# Designing a minibinder for a DUF3077 domain-containing protein

The binder covers a largely helical surface of its target, a DUF3077 domain-containing protein from Pseudomonadaceae. Leucines, isoleucines and a phenylalanine form a hydrophobic patch there, bordered by polar and charged side chains.

Target sequence: MKPVCWGHLLPDPMVLNDYSDDKLEAVERTADCEVLNLTLGIAAIGELLAFTADAGELEKDTARNIGWLINSLGKLSSRLVDTTNGAVDEQHSRKAAAPNPSAEG

Starting binder, 94 residues: SDEEEEEAERLLSEGGSKAFRAWQKLKKLLYEGAPDEEFEEAFDDFDDALSDIEDAADILTEVKGPDDLLAQFARGLADLFKATGKAVRKKKAQ

Backbone model:
């Protein structure tokens, strides 16, 4: 299976219905990993913010742009969680719609 | 184009990772009081990574618009690392 890219992680919710079972699993796993990476990114941004402020390089325009960085990071994280939840929901919906297995007779 | 967008996304991911690693090295060199040679090498890596992030931000802004979430993230990340580089150079020079 080809690697999952950002376009696959930030789809409109209805697009997930078109993904194969394997792609839904890969997207769920990859989105979870990227949320963790973005969480570590929050710590990194905080460290860089403190460092630039201590050095006297946190000018008004820089602080404004960092504010928008944090805003976009939060929105990206929210979108990835929505993708993970959507992928899980679609996988569960597919199992519920499958023909009745005879496993329990 | 879709190909330009995918390449910009790759540049952003790889550039961000490279910039963060170069920053970690620059931070260590500042703490150790390392010689100028080691700083120049780390700054070259940092500047290359920053250039990649700026290119990605430019492409994403052009292709997806200035209000696109990923374009805004890329631009903000570029600005943060640019300010970081200035702060490192200032601390190194006193």
């Amino acid at each position: 299976m080809k690697p999952v890219c950002w376009g696959h992680l930030l789809p409109d919710p209805m697009v997930l219905n078109d993904y194969s079972d394997d792609k839904l699993e890969a997207v769920e796993r990859t989105a979870d990993c990227e949320v963790l990476n973005l969480t570590l990114g929050i710590a990194a941004i905080g460290e860089l913010l403190a460092f630039t402020a201590d050095a006297g390089e946190l000018e008004k325009d820089t602080a404004r742009n960092i504010g928008w960085l944090i805003n976009s990071l939060g929105k990206l994280s929210s979108r990835l969680v929505d993708t993970t939840n959507g992928a899980v929901d679609e996988q569960h919906s597919r199992k519920a719609a499958a023909p009745n297995p005879s496993a329990e007779g | 184009s879709d190909e330009e967008e995918e390449e910009a996304e790759r540049l952003l991911s790889e550039g961000g990772s490279k910039a963060f690693r170069a920053w970690q090295k620059l931070k260590k060199l500042l703490y150790e009081g390392a010689p100028d040679e080691e700083f120049e090498e780390a700054f070259d890596d940092f500047d290359d990574a920053l250039s990649d992030i700026e290119d990605a931000a430019d492409i994403l802004t052009e292709v997806k618009g200035p209000d696109d979430l990923l374009a805004q993230f890329a631009r903000g990340l570029a600005d943060l690392f640019k300010a970081t580089g200035k702060a490192v150079r200032k601390k190194k020079a006193q």

Nothing here is measured: all structures and outcomes are computed.

At the start, binder helix 1 lays Phe20 against target Ala44, and Trp23 against target Glu47, Leu48 and Phe51. Binder helix 3 supplies a longer strip of contacts, from Leu69 to Lys91. Each step makes replacements in the best binder so far, the parent sequence, and is judged against it.

## The charged borders

Step 1 combines p.Ser13Asp and p.Leu69Asp and is predicted to be advantageous. Binder Ser13 has no steady partner, whereas Asp13 forms a salt bridge with target Lys2. Binder Asp69 keeps the leucine's contacts with target Lys75 and Leu76, leaves Ser72 and pairs with Arg79. Complementary charge probably helps, though neither replacement is tested alone. Both enter the parent sequence.

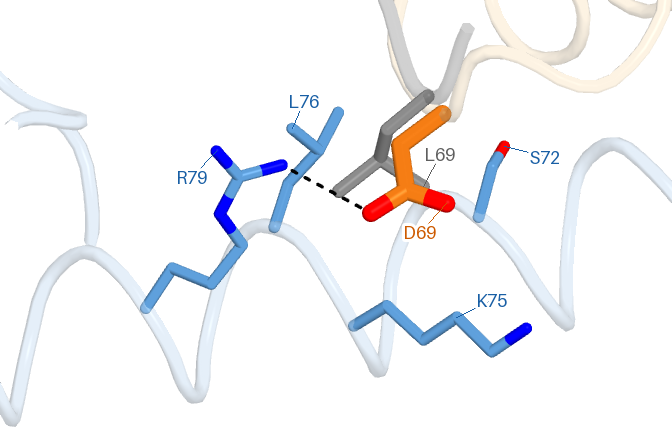
The p.Leu69Asp site, with the old side chain gray, the new one orange, and target Ser72, Lys75, Leu76 and Arg79 blue. Dashes in these pictures mark polar contacts in a single prediction; the description keeps to bonds found in a majority of the models.

In step 2, p.Lys27Ile with p.Val88Lys is predicted to be severely damaging. In the parent sequence, Lys27 pairs with target Glu47 and Val88 rests on target Phe51. The variant cannot be placed reliably, so a penalty for putting charge against that ring is only a guess.

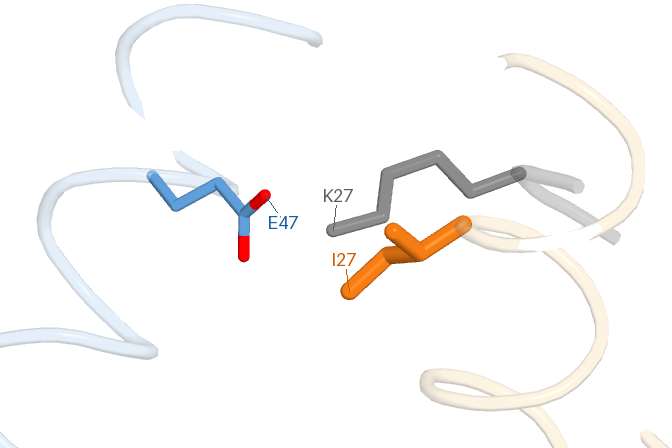
The p.Lys27Ile site and target Glu47, with the variant overlaid on the parent's pose.

Step 3, p.Asp13Ile, is predicted to be damaging. The salt bridge to target Lys2 gives way to a glancing contact with target Trp6, apparently a poor trade in this parent sequence. Asp13 stays.

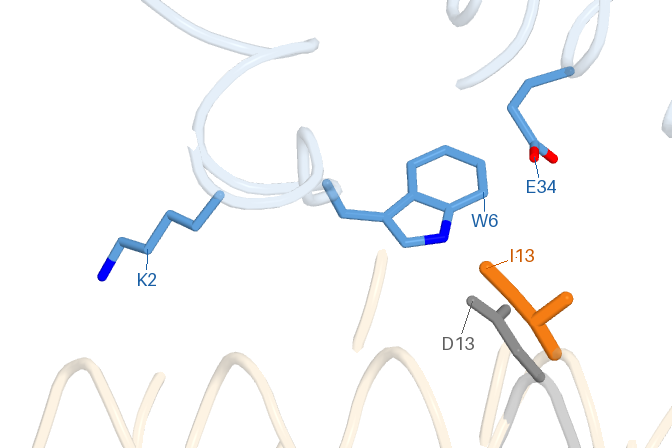
The p.Asp13Ile site with target Lys2, Trp6 and Glu34.

For step 4, p.Lys27Asp is predicted to be tolerated. The binder loses its salt bridge to target Glu47, and the aspartate lies against target Phe51 instead. That bridge therefore seems dispensable, but with no gain the parent sequence keeps Lys27.

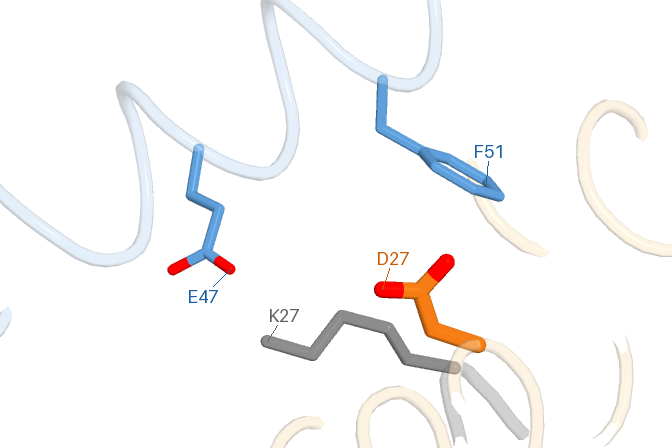
The p.Lys27Asp site with target Glu47 and Phe51.

## Along binder helix 3

Step 5 introduces p.Ala87Ile, which is predicted to be severely damaging. Both side chains meet target Phe51, Thr52 and Glu57, yet distant binder residues Asp69 and Phe73 lose contacts. The bulkier, branched isoleucine may lever the helix away from a close fit.

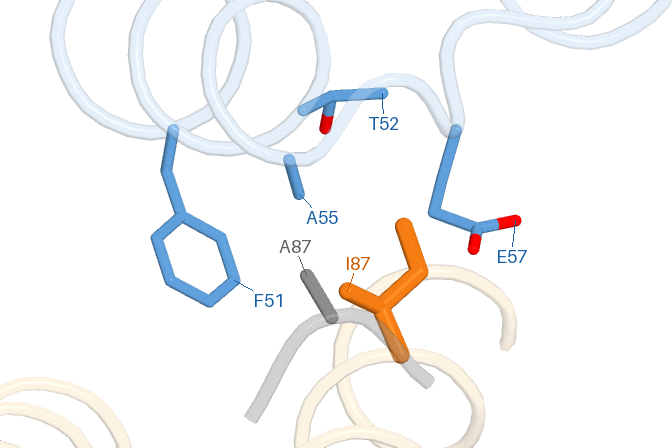
The p.Ala87Ile site with target Phe51, Thr52, Ala55 and Glu57.

Together, p.Asp69Pro and p.Val88Ile are predicted to be damaging in step 6. Proline retains contact with target Leu76 but loses Lys75 and the bridge to Arg79. Binder Ile88 meets target Phe51 as valine does. Lost charge, proline's backbone constraints or extra bulk could each be responsible.

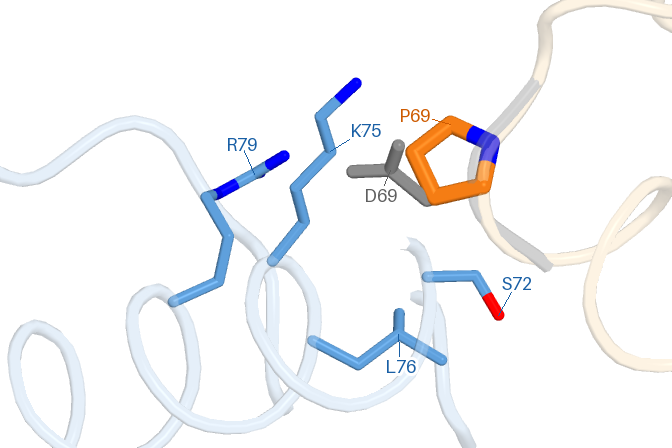
The p.Asp69Pro site with target Ser72, Lys75, Leu76 and Arg79.

Step 7 pairs p.Phe20Ile with p.Lys91Arg and is predicted to be damaging. Binder Ile20 scarcely reaches target Ala44, where the phenylalanine rests. Binder Arg91 keeps target Phe51 but lacks the parent lysine's contact with Ala55 and bridge to Asp54. Preserving a charge need not preserve its partners.

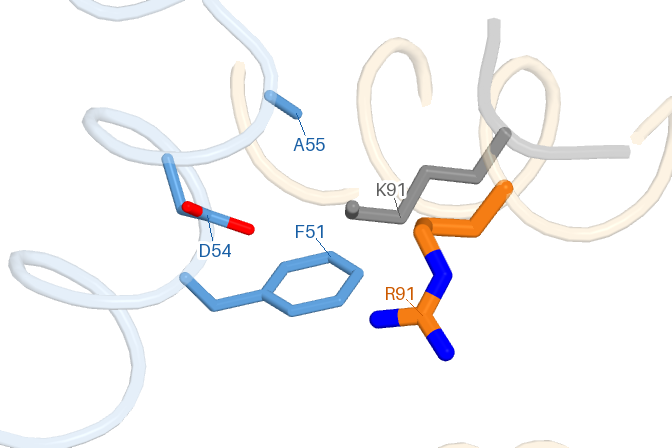
The p.Lys91Arg site with target Phe51, Asp54 and Ala55.

The replacement in step 8, p.Gly76Ala, is predicted to be advantageous. Glycine only grazes target Asn65 and Leu69, while alanine settles against Asn65. Its methyl group probably fills a small gap and steadies the helix. The gain comes although binder Asp69 loses its contacts, including the bridge to target Arg79. Ala76 joins the parent sequence.

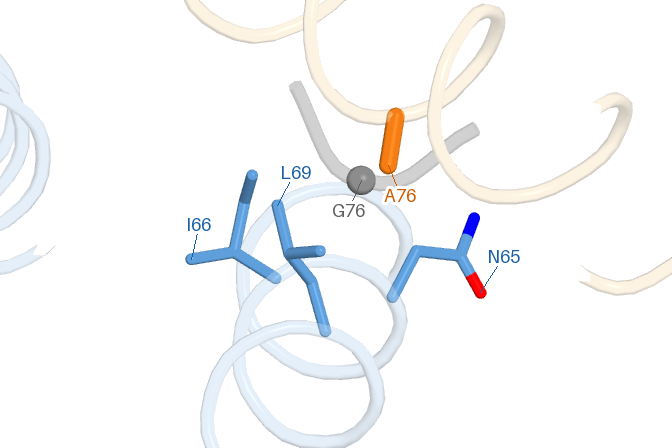
The p.Gly76Ala site with target Asn65, Ile66 and Leu69.

## The hydrophobic centre and its margins

In step 9, p.Asp13Glu and p.Trp23Leu are jointly predicted to be damaging. Binder Glu13 keeps contact with target Lys2 and adds Pro3. Binder Trp23 covers target Glu47, Leu48 and Phe51 and hydrogen-bonds to Glu47, whereas leucine merely brushes Leu48, and the binder shifts. Losing the broad indole ring is the likelier cause.

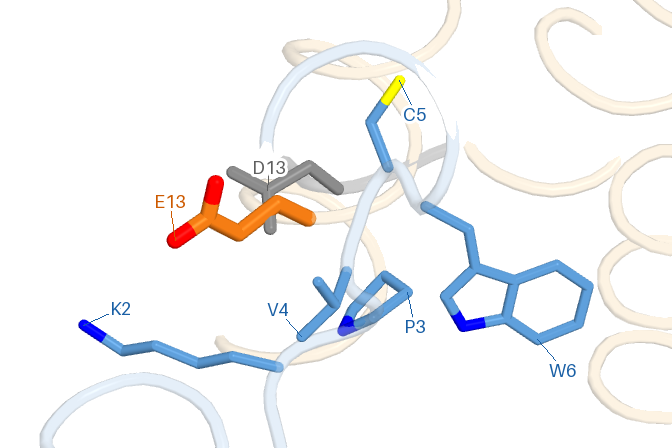
The p.Asp13Glu site with target Lys2 through Trp6.

Step 10, p.Leu77Trp plus p.Asp79Glu, is predicted to be damaging. Binder position 77 goes from grazing target Ile66 to lying against Ile45 and Leu69, while binder position 79 moves from target Thr62 to Asn65. The binder shifts, and its Ala76, Ala83 and Thr84 lose contacts. Larger side chains may gain local packing at their neighbours' expense.

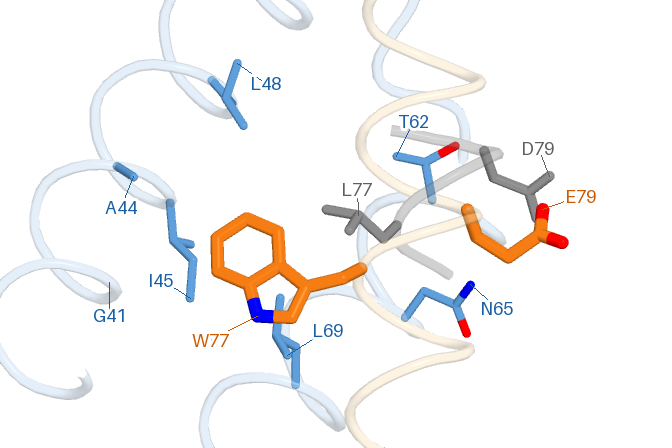
The p.Leu77Trp and p.Asp79Glu sites, with target residues including Ile45, Thr62, Asn65 and Leu69.

Combining p.Asp13Tyr with p.Leu77Met in step 11 is predicted to be tolerated. Tyrosine loses target Lys2, which the aspartate now touches without a salt bridge, so perhaps little is at stake. Flexible methionine skims target Ile66, as leucine does, and also Leu69. Neither replacement is kept.

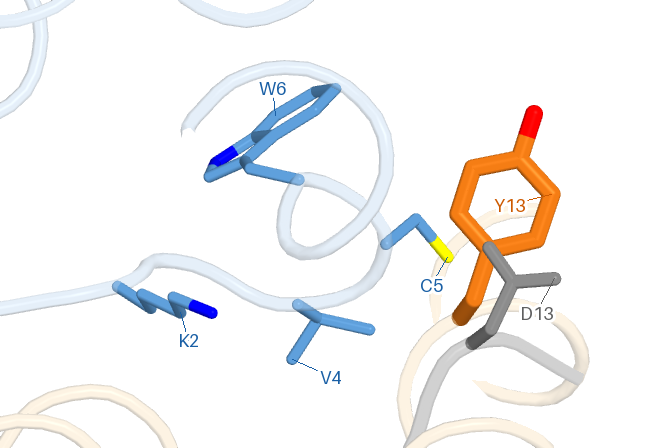
The p.Asp13Tyr site with target Lys2, Val4, Cys5 and Trp6.

Step 12 brings p.Asp13Gln and p.Phe81Leu, a pair predicted to be damaging. Glutamine also loses target Lys2, and leucine hardly reaches target Leu48, against which the phenylalanine sits. Since step 11 tolerates the first loss, suspicion falls on thinner hydrophobic packing.

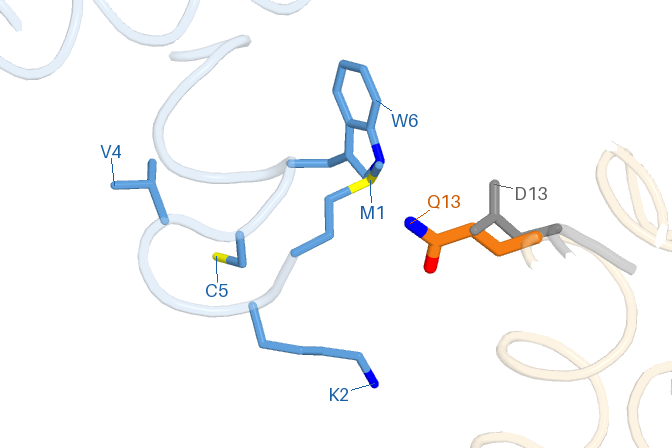
The p.Asp13Gln site, with target residues including Lys2, Val4 and Trp6.

In step 13, p.Leu12Trp with p.Asp69Gln is predicted to be tolerated. Neither side chain at binder position 12 holds a steady contact, and binder position 69 goes from none to a faint touch on target Ser72. Both sites seem peripheral in this parent sequence, which stays unchanged.

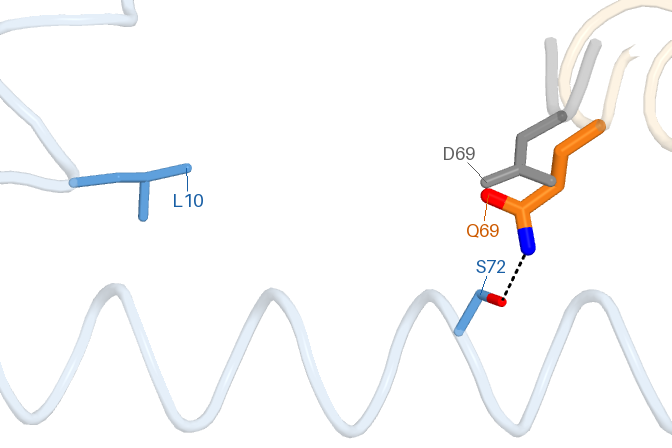
The p.Asp69Gln site with target Leu10 and Ser72.

## Around target Phe51 and Ser72

Step 14 joins p.Asp13Ile to p.Ala87Ile and is predicted to be severely damaging. The parent's Asp13 touches target Lys2, and its Ala87 nestles against target Phe51, Thr52 and Glu57. No dependable arrangement emerges for the variant, so its contacts cannot explain the result.

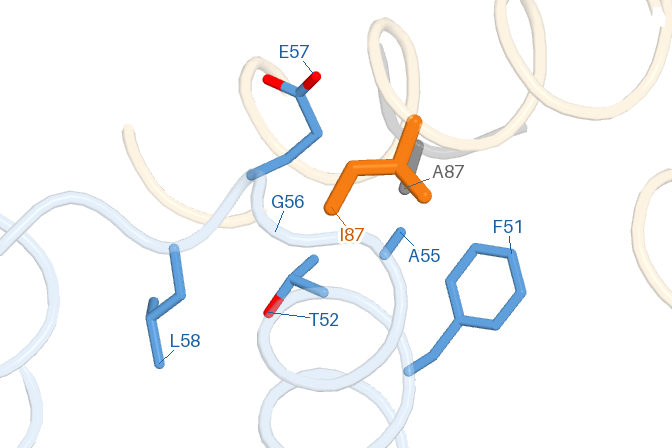
The p.Ala87Ile site overlaid on the parent's pose, with target residues including Phe51, Thr52 and Glu57.

On its own in step 15, p.Ala87Ile is again predicted to be severely damaging. Alanine's fit against target Phe51, Thr52 and Glu57 gives way to an uncertain placement of the whole binder. This replacement alone thus suffices for a large loss, probably because the site lacks room.

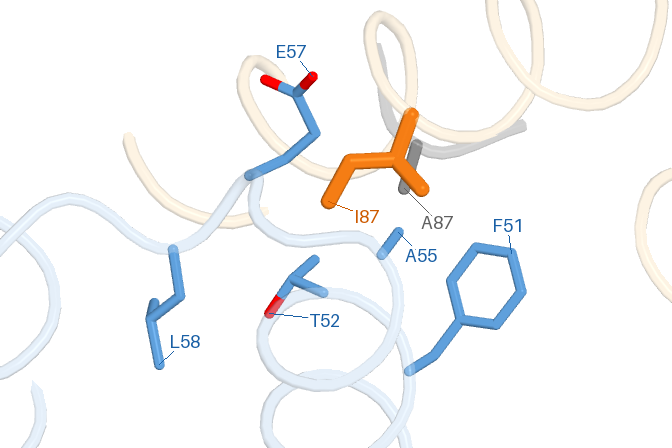
The p.Ala87Ile site overlaid on the parent's pose, with target Phe51, Thr52, Ala55, Glu57 and Leu58.

For step 16, p.Glu9Asp with p.Phe73Gln is predicted to be advantageous. Binder Glu9 has no steady contact by now, and Asp9 just grazes target Gly7. Binder Phe73 lies against target Leu69 and Ser72; glutamine keeps the former and hydrogen-bonds to the latter, plausibly suiting its hydroxyl better. Binder Leu12 also gains target Gly7 and Leu10, and binder Asp13 hydrogen-bonds to the backbone of target Trp6. Credit cannot be divided, and both replacements enter the parent sequence.

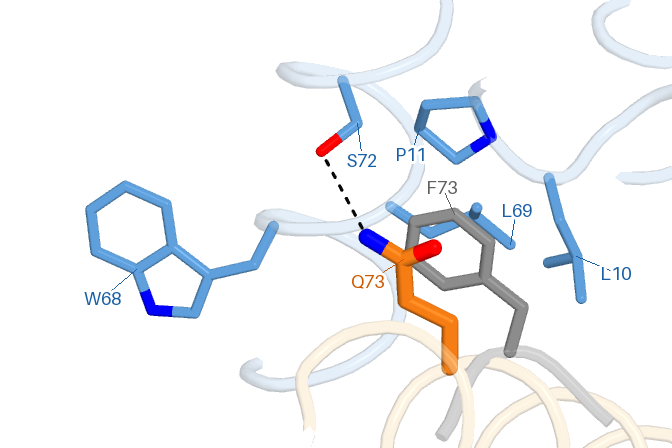
The p.Phe73Gln site, with target residues including Leu10, Leu69 and Ser72.

Step 17, p.Lys90Asn with p.Lys91Trp, is predicted to be damaging. Binder Lys90 bridges to target Glu57 and hydrogen-bonds to the backbone of target Ala55, while asparagine offers only a hydrogen bond to Glu57. Tryptophan loses binder Lys91's contacts with target Phe51, Ala55 and Asp54. Removing positive charge beside this acidic edge probably contributes, though binder Leu12 also loses its contacts. Both lysines stay.

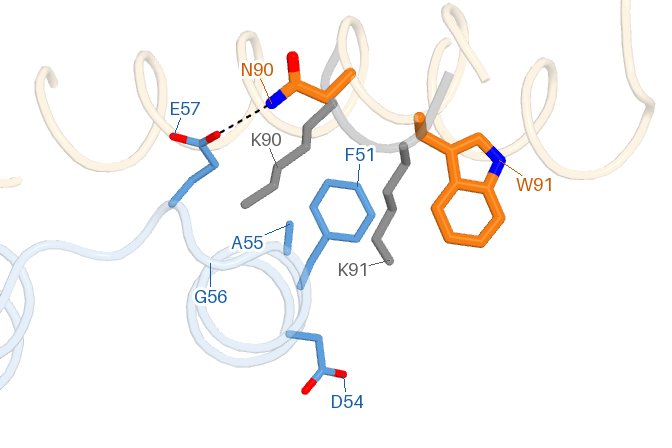
The p.Lys90Asn and p.Lys91Trp sites, with target residues including Phe51, Asp54, Ala55 and Glu57.

## The whole interface

The best design comes from step 16 and carries p.Glu9Asp, p.Ser13Asp, p.Leu69Asp, p.Phe73Gln and p.Gly76Ala. Relative to the start, this set is predicted to be strongly advantageous, and its interface is modelled with confidence.

Final binder: SDEEEEEADRLLDEGGSKAFRAWQKLKKLLYEGAPDEEFEEAFDDFDDALSDIEDAADILTEVKGPDDDLAQQARALADLFKATGKAVRKKKAQ

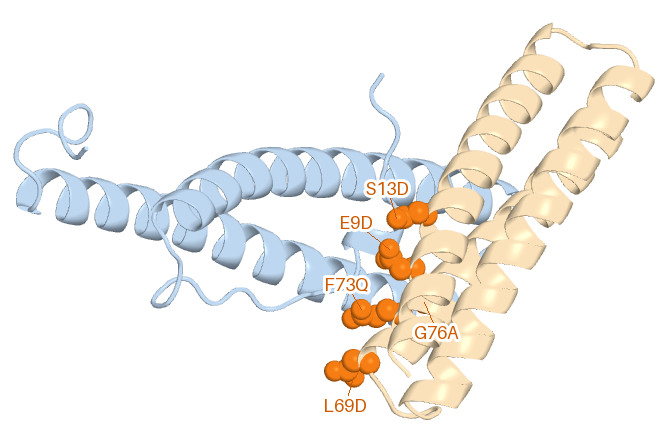
The final complex, with the target pale blue, the binder pale orange and side chains that differ from the start as orange spheres.

The predictions favor a binder that covers the patch around target Leu48 and Phe51 with aromatic Phe20, Trp23 and Phe81, supported by Leu77, Leu80, Thr84 and Val88. Variants that shrink those aromatics fare worse, although each carries a second replacement. Where helix 3 approaches the target closely, alanine is preferred: over glycine at binder position 76, and emphatically over isoleucine at 87.

At the borders, the predictions favor polar partners: binder Asp13 by the target's N-terminal segment, binder Gln73 at target Ser72, and binder Lys90 and Lys91 facing target Glu57 and Asp54. Much of that evidence comes from paired replacements, and the salt bridges at binder positions 27 and 69 appear optional. The changes to avoid are branched bulk at position 87, smaller side chains in the aromatic centre, loss of the lysine pair and, more tentatively, charge at position 88.